Fitting a minibinder to the aromatic surface of a CULT domain

A surface rich in exposed aromatic rings poses a twofold chemical problem: a binder must cover the rings closely while providing for nearby polar groups that lose their water. The site considered here, on a CULT domain-containing protein from Desulfonatronovibrio, mixes tryptophans and phenylalanines with aliphatic, histidine and charged side chains. Its partner is a minibinder of 75 residues. All structures and changes in binding described here are computed, not measured.

Target sequence: MFKTDPSSGSAAESATKNKNQEFTPEDYLICKACSTIITSESLAASINDSHRHVFVNPHGLVFEVRCFSKAMNISGLGPVTSEFSWFPGYSWQAVICAVCDTHLGWSYQSADNEVFFGFISDRLIARSKN

Starting binder sequence: MKKMSVKEVIEEFKKMLKEYYGDEYTEEDDEFLDELEEEYKEEGRESLLYIMYLEFPGRGAPTYLKELFRRRRRQ

Structure prediction before any mutation:
């Protein structure tokens, strides 16, 4: 979709209806390591009733993951697989910054071709922050 | 991981694949992983091996590596 209005909580399905809202510079989220634009706050999505999720992997690493409907300047790392997906019903592929190879999170895709991105919160920063 | 060399990461991949695949693990898997090390070092992209080892959900790394191996055998 369509419009997602992160300020109203769930994107909505049902969100505030400004289909042509442009990202402003303060809406961009950039790669913390190299400043490449990756996504924006206006693309925030709610998956399983939450925008934010916390997961722990087998090495004990804790990831806070924020969900977004679109992203740019990313590359996939490795094949797509459904094994051990943190989001039931979705296959995943690791996602890196296309410019600097920083691991930013994962892309997720369902059998119905729904796609979203789960980004590791502390690896993106707001572009307009001083 | 902050002290692991790339070679140590590759050895961990071999251990993971042996544990996960048992008798299906062969000398071809060893060769694949040694070639992967060389390739990523030549490209200056060793950081990606650390990501595969440390930051994947679940036990995704063994199946990921095996699938990558299968795709490369067709070259």
């Amino acid at each position: 979709m369509f419009k997602t209005d992160p300020s109203s909580g769930s994107a909505a399905e049902s969100a505030t209806k400004n289909k042509n809202q442009e990202f402003t510079p303060e809406d961009y989220l950039i790669c913390k390591a190299c400043s490449t634009i990756i996504t924006s706050e206006s693309l925030a999505a709610s998956i399983n009733d939450s925008h934010r999720h916390v997961f722990v992997n087998p090495h004990g690493l804790v990831f806070e993951v924020r969900c977004f409907s679109k992203a740019m300047n990313i590359s996939g790392l490795g094949p797509v697989t459904s094994e051990f997906s943190w989001f039931p019903g979705y296959s995943w592929q690791a996602v890196i910054c296309a410019v600097c190879d920083t691991h930013l999170g994962w892309s997720y895709q369902s059998a119905d071709n729904e796609v979203f991105f789960g980004f590791i919160s502390d690896r993106l920063i707001a572009r307009s922050k001083n | 991981m902050k002290k692991m060399s790339v070679k140590e990461v590759i050895e961990e991949f071999k251990k993971m694949l042996k544990e996960y695949y048992g008798d299906e693990y062969t000398e071809e898997d060893d060769e694949f992983l040694d070639e992967l090390e060389e390739e990523y070092k030549e490209e200056g992209r060793e950081s990606l091996l650390y990501i595969m080892y440390l930051e994947f959900p679940g036990r995704g790394a063994p199946t990921y590596l095996k699938e990558l191996f299968r795709r490369r055998r067709r070259q």

In the starting model, the binder's third helix lies against target L77, D101 and H59. The following loop reaches target W86, W92 and W106, and the fourth helix runs past target P79 and E83. Each design makes one or more swaps in the working design, meaning the best binder so far.

1. Adding I51F to the binder should make binding much weaker. Binder I51, in the third helix, rests against target L77 and H103, whereas the phenylalanine variant cannot be placed reliably on the target. The ring may be too bulky for a space that suits a branched aliphatic group, and I51 stays.

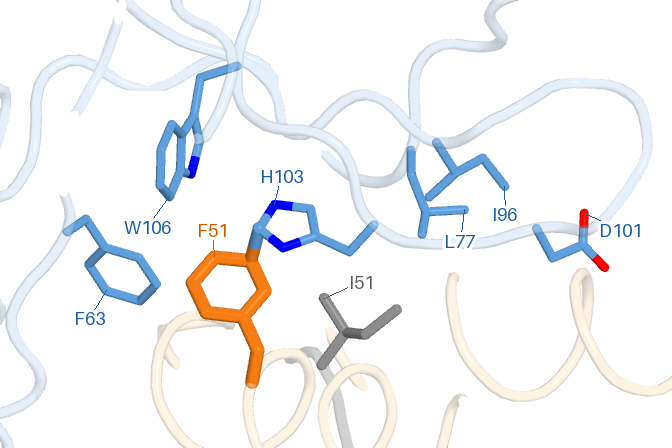
The I51F swap, with the old side chain in gray, the new in orange, and target residues including L77 and H103 in blue. Each close-up shows one of several predicted models, with close polar atoms joined by dashes; the text follows the consensus of the predictions, so the two can differ.

2. I would call E55G/Y64F a heavy loser for predicted binding. In the binder's loop, E55 lies against target F63, hydrogen-bonds to target H103 and forms a salt bridge with target R123, while binder Y64 covers target L77, G78 and P79. The variant has no dependable pose. Losing the carboxylate seems more drastic than losing the tyrosine hydroxyl, but the pair does not separate these effects. Neither swap is kept.

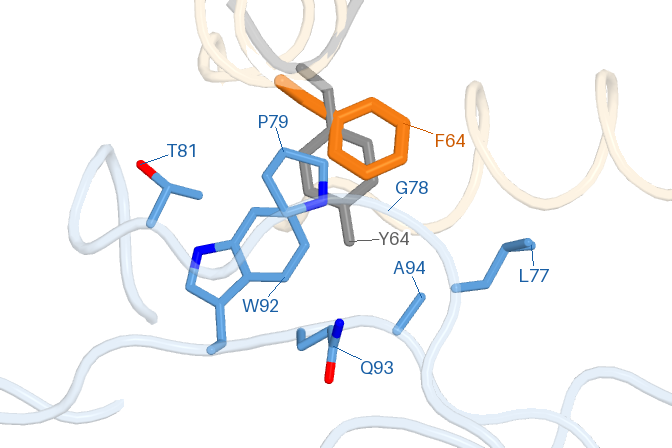
Y64F beside target L77, G78 and P79.

3. After Y64V, the predicted affinity for the target is much lower, and the tyrosine stays. Valine in the fourth helix offers far less surface to target L77, G78 and P79, and no clear binding geometry emerges. The starting sequence may depend on that coverage to seat the helix.

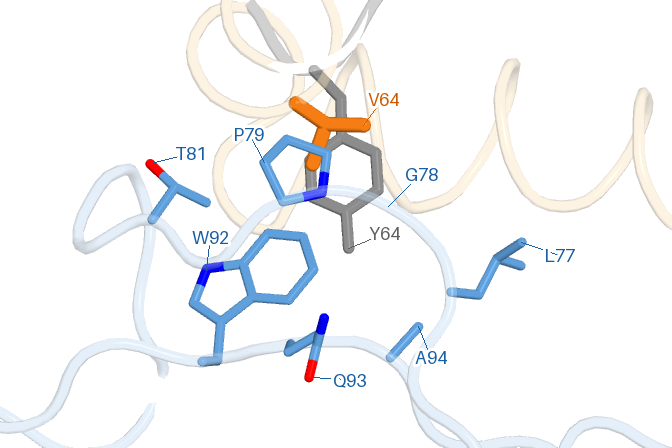
Y64V laid onto the earlier design's pose, near target L77, G78 and P79.

4. For the R59N/T63V variant, the computed affinity improves, and it becomes the working design. Binder N59 leans on target F84 as the arginine did. V63 gives up threonine's hydrogen bond and packing with target E83 and has no steady partner. Binder F56 meanwhile gains contact with target L77 but loses its backbone hydrogen bond to target N57. These exchanges do not readily explain the gain, and neither swap can be credited alone.

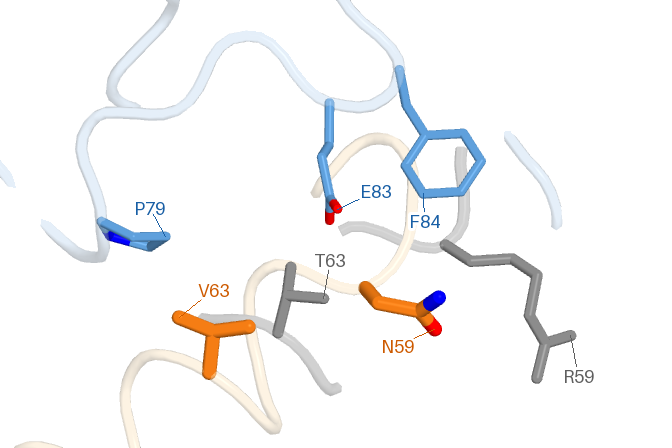
R59N/T63V with target P79, E83 and F84.

5. E55P/N59Q/V63L, when placed in the working design, shifts modelled binding very unfavorably and is discarded. Proline removes the carboxylate that engages target H103 and R123, and it restricts the loop's backbone. The other swaps lengthen side chains near target F84 and in the fourth helix. With the variant's placement uncertain, any of them could contribute.

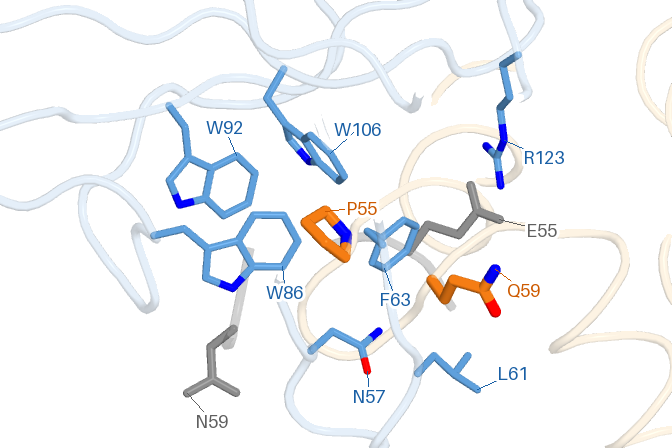
E55P and N59Q with target F63, W86, W92 and R123.

6. When Y64V is introduced into the working design, predicted binding improves, and the swap is carried forward. Here the binder's tyrosine touches target G78 and P79, and valine retains only P79. Binder F56 recovers its backbone hydrogen bond to target N57, while binder P57 loses target W106. The same swap was very costly in design 3, so its effect depends on R59N/T63V. Perhaps that pair reseats the helix and makes the ring, already out of contact with target L77, dispensable.

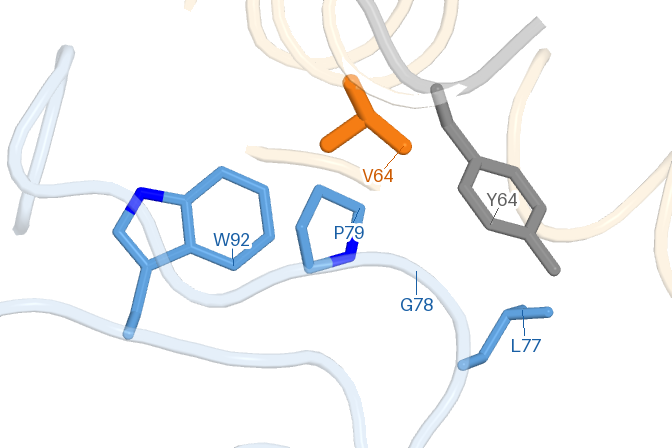
Y64V with target L77, G78, P79 and W92.

7. Adding R45Y/P57N/R71H should make binding far weaker, so the working design stands. Binder R45 loses the charge that pairs with target D101, and binder P57, which lies against target W86 and W92, becomes polar and more flexible. Binder R71 only grazes target P79, which makes the first two swaps likelier causes, although there is no trustworthy pose to confirm this.

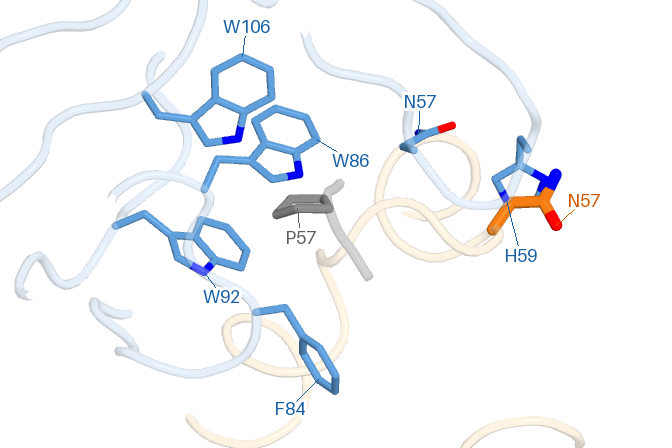
P57N superimposed on the earlier design's pose, among target W86, W92 and W106.

8. I would call G58F/V64S/R71D a loser for computed binding by a wide margin, and it is dropped. Binder G58 just brushes target P58 and F84, and a phenyl ring could crowd or reshape this loop. Serine and aspartate also alter the binder's face toward target P79, one adding polarity and the other reversing a charge. The complex is too uncertain to distinguish these explanations.

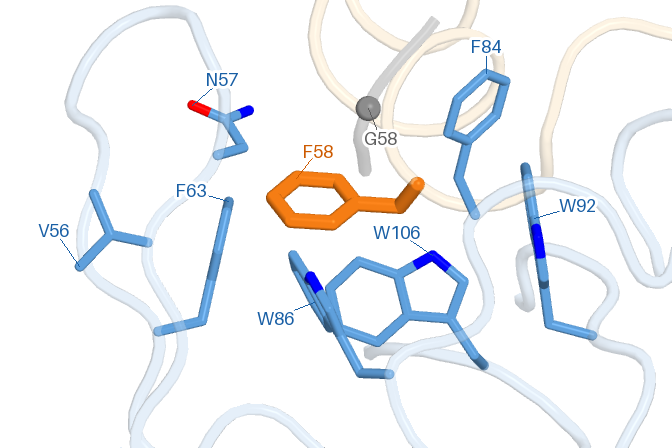
G58F laid onto the earlier design's pose, near target N57, F84 and W86.

9. After Y53M, the modelled affinity is much lower, and Y53 is retained. Methionine preserves the backbone hydrogen bond to target H59 but loses the tyrosine's packing against that residue. Elsewhere, binder M16 gains target H59 and binder P57 regains target W106, while binder Y20, F56 and E67 lose target F84, L77 and P79, respectively. A flat ring against the histidine may therefore help orient the whole binder.

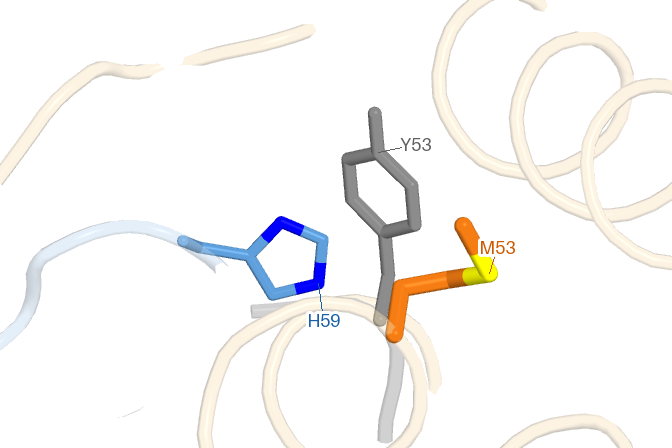
Y53M next to target H59.

10. For the L48A/L54F/E55T variant, the expected affinity declines steeply, and no swap is kept. Alanine removes most of the binder side chain that lies on target L77, I96 and D101, and threonine cannot form the salt bridge to target R123. Binder L54 bonds to target N57 through its backbone, which phenylalanine could in principle still do. No reliable pose shows which change matters most.

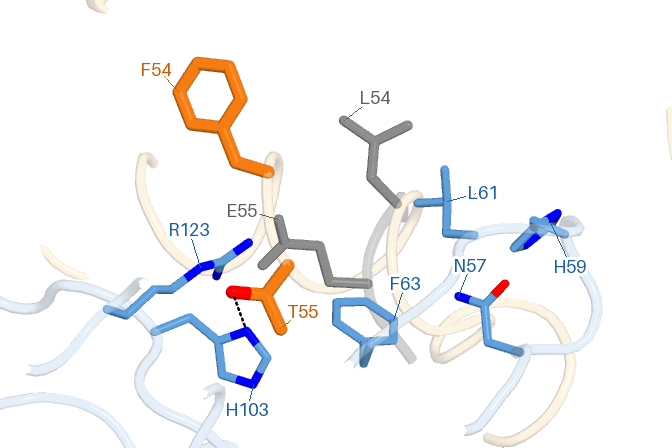
L54F and E55T with target N57, H59, H103 and R123.

11. E35M/S47I, when placed in the working design, shifts predicted binding sharply for the worse and is set aside. Binder E35, in the second helix, has no steady target partner, and binder S47 only skims target D101. The contacts do not explain the result or the lack of a settled pose, although the new hydrophobic groups might disturb the binder's own fold.

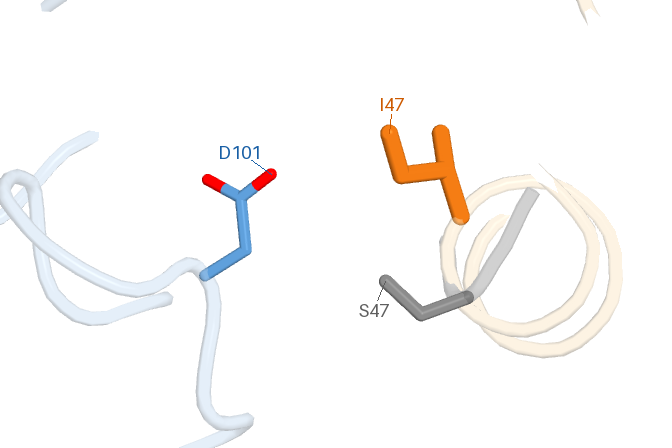
S47I superimposed on the earlier design's pose, beside target D101.

12. When E55F/V64F is introduced, computed binding declines greatly, and the working design is unchanged. A ring at binder position 55 might still meet target F63, but it cannot reproduce glutamate's bonds to target H103 and R123. The second swap returns bulk beside target P79. The model places neither ring with confidence.

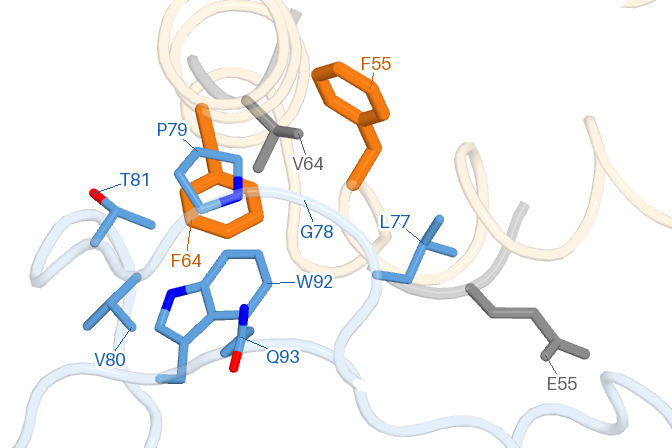
E55F/V64F laid onto the earlier design's pose, with target L77, P79 and W92.

13. Adding F56L/G60A/L68M should make binding tighter, and this variant becomes the working design. Binder L56 keeps the backbone hydrogen bond to target N57 and the contact with target W92, but releases target L77 and A94. Binder A60 packs against target W92, which glycine scarcely reached, and binder position 68 moves from target P79 to G78. Binder P57 regains target W106, while binder Y20 loses target F84. Alanine may fill a small gap and steady the fourth helix, but the gain belongs to the swaps together.

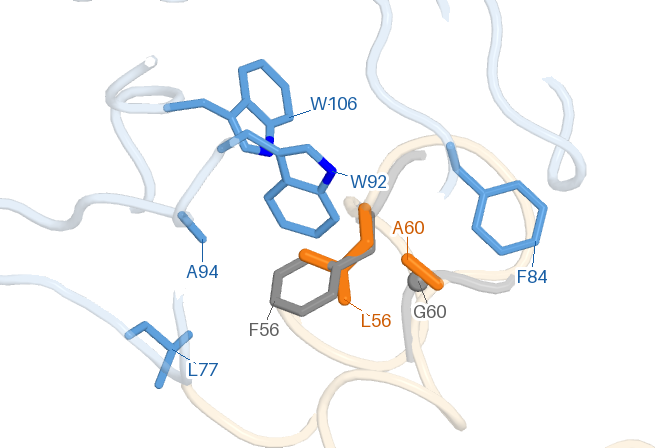
F56L and G60A with target L77, W92, A94 and W106.

14. I would call L54F roughly neutral for predicted binding, so leucine stays. Either binder residue rests on target H59 and makes the backbone hydrogen bond to target N57. This tolerance suggests that the loss in design 10 came from the accompanying swaps, though the background there was different.

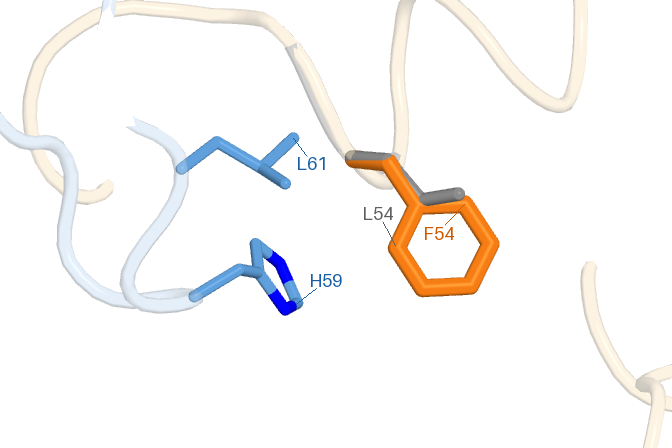
L54F beside target H59 and L61.

15. After L48A/L54N/A60I, the expected affinity is far lower, and the swaps are rejected. Alanine again offers less cover to target L77 and I96, asparagine puts a polar group beside target H59, and isoleucine may overfill the space at target W92. Without a credible pose, their separate effects remain unknown.

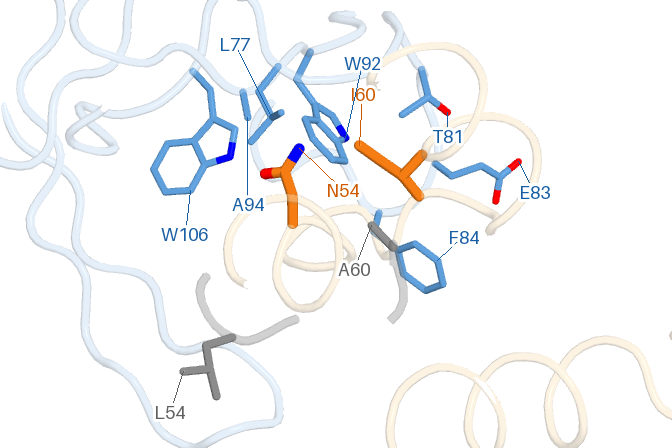
L54N and A60I superimposed on the earlier design's pose, with target F84, W92 and W106.

16. For the E55M variant, the predicted affinity declines severely, and no well-defined complex emerges. Methionine has a similar reach to glutamate but no carboxylate for target H103 and R123. Because this swap stands alone, it is the clearest evidence that length and packing are insufficient here. E55 is retained.

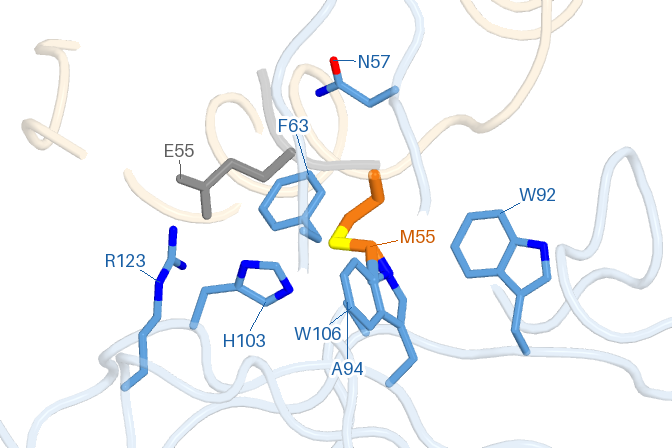
E55M among target F63, H103 and R123.

The best binder is design 13, which carries F56L/R59N/G60A/T63V/Y64V/L68M relative to the start. It is predicted to bind far better than the starting binder, and its interface is modelled with confidence.

Final binder sequence: MKKMSVKEVIEEFKKMLKEYYGDEYTEEDDEFLDELEEEYKEEGRESLLYIMYLELPGNAAPVVLKEMFRRRRRQ

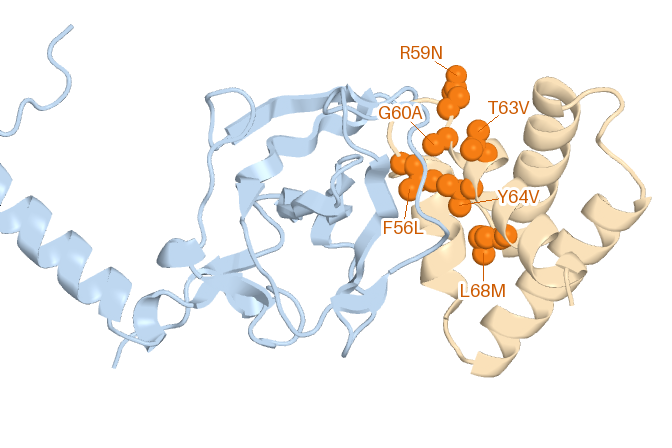
The final complex, with the target in pale blue, the binder in pale orange, and side chains that differ from the start as orange spheres.

The predictions favor a polar anchor surrounded by closely fitted nonpolar groups. The anchor is binder E55, facing target H103 and R123, and every design that replaces it fares much worse. Single swaps also support a branched aliphatic group at binder position 51, against target L77, and an aromatic ring at position 53, against target H59, whereas position 54 accepts leucine or phenylalanine. Evidence from combined swaps is less direct, but it favors keeping binder R45 opposite target D101, binder L48 on target L77 and I96, and binder P57 against the tryptophans.

Toward target W92 and P79, the best model uses modest aliphatic side chains, namely binder L56, A60 and V64, with the valine favored only once R59N/T63V is present. The predictions argue against removing the anchor's charge or the ring at position 53, against a ring at position 51 and, more tentatively, against bulk at positions 58 and 60.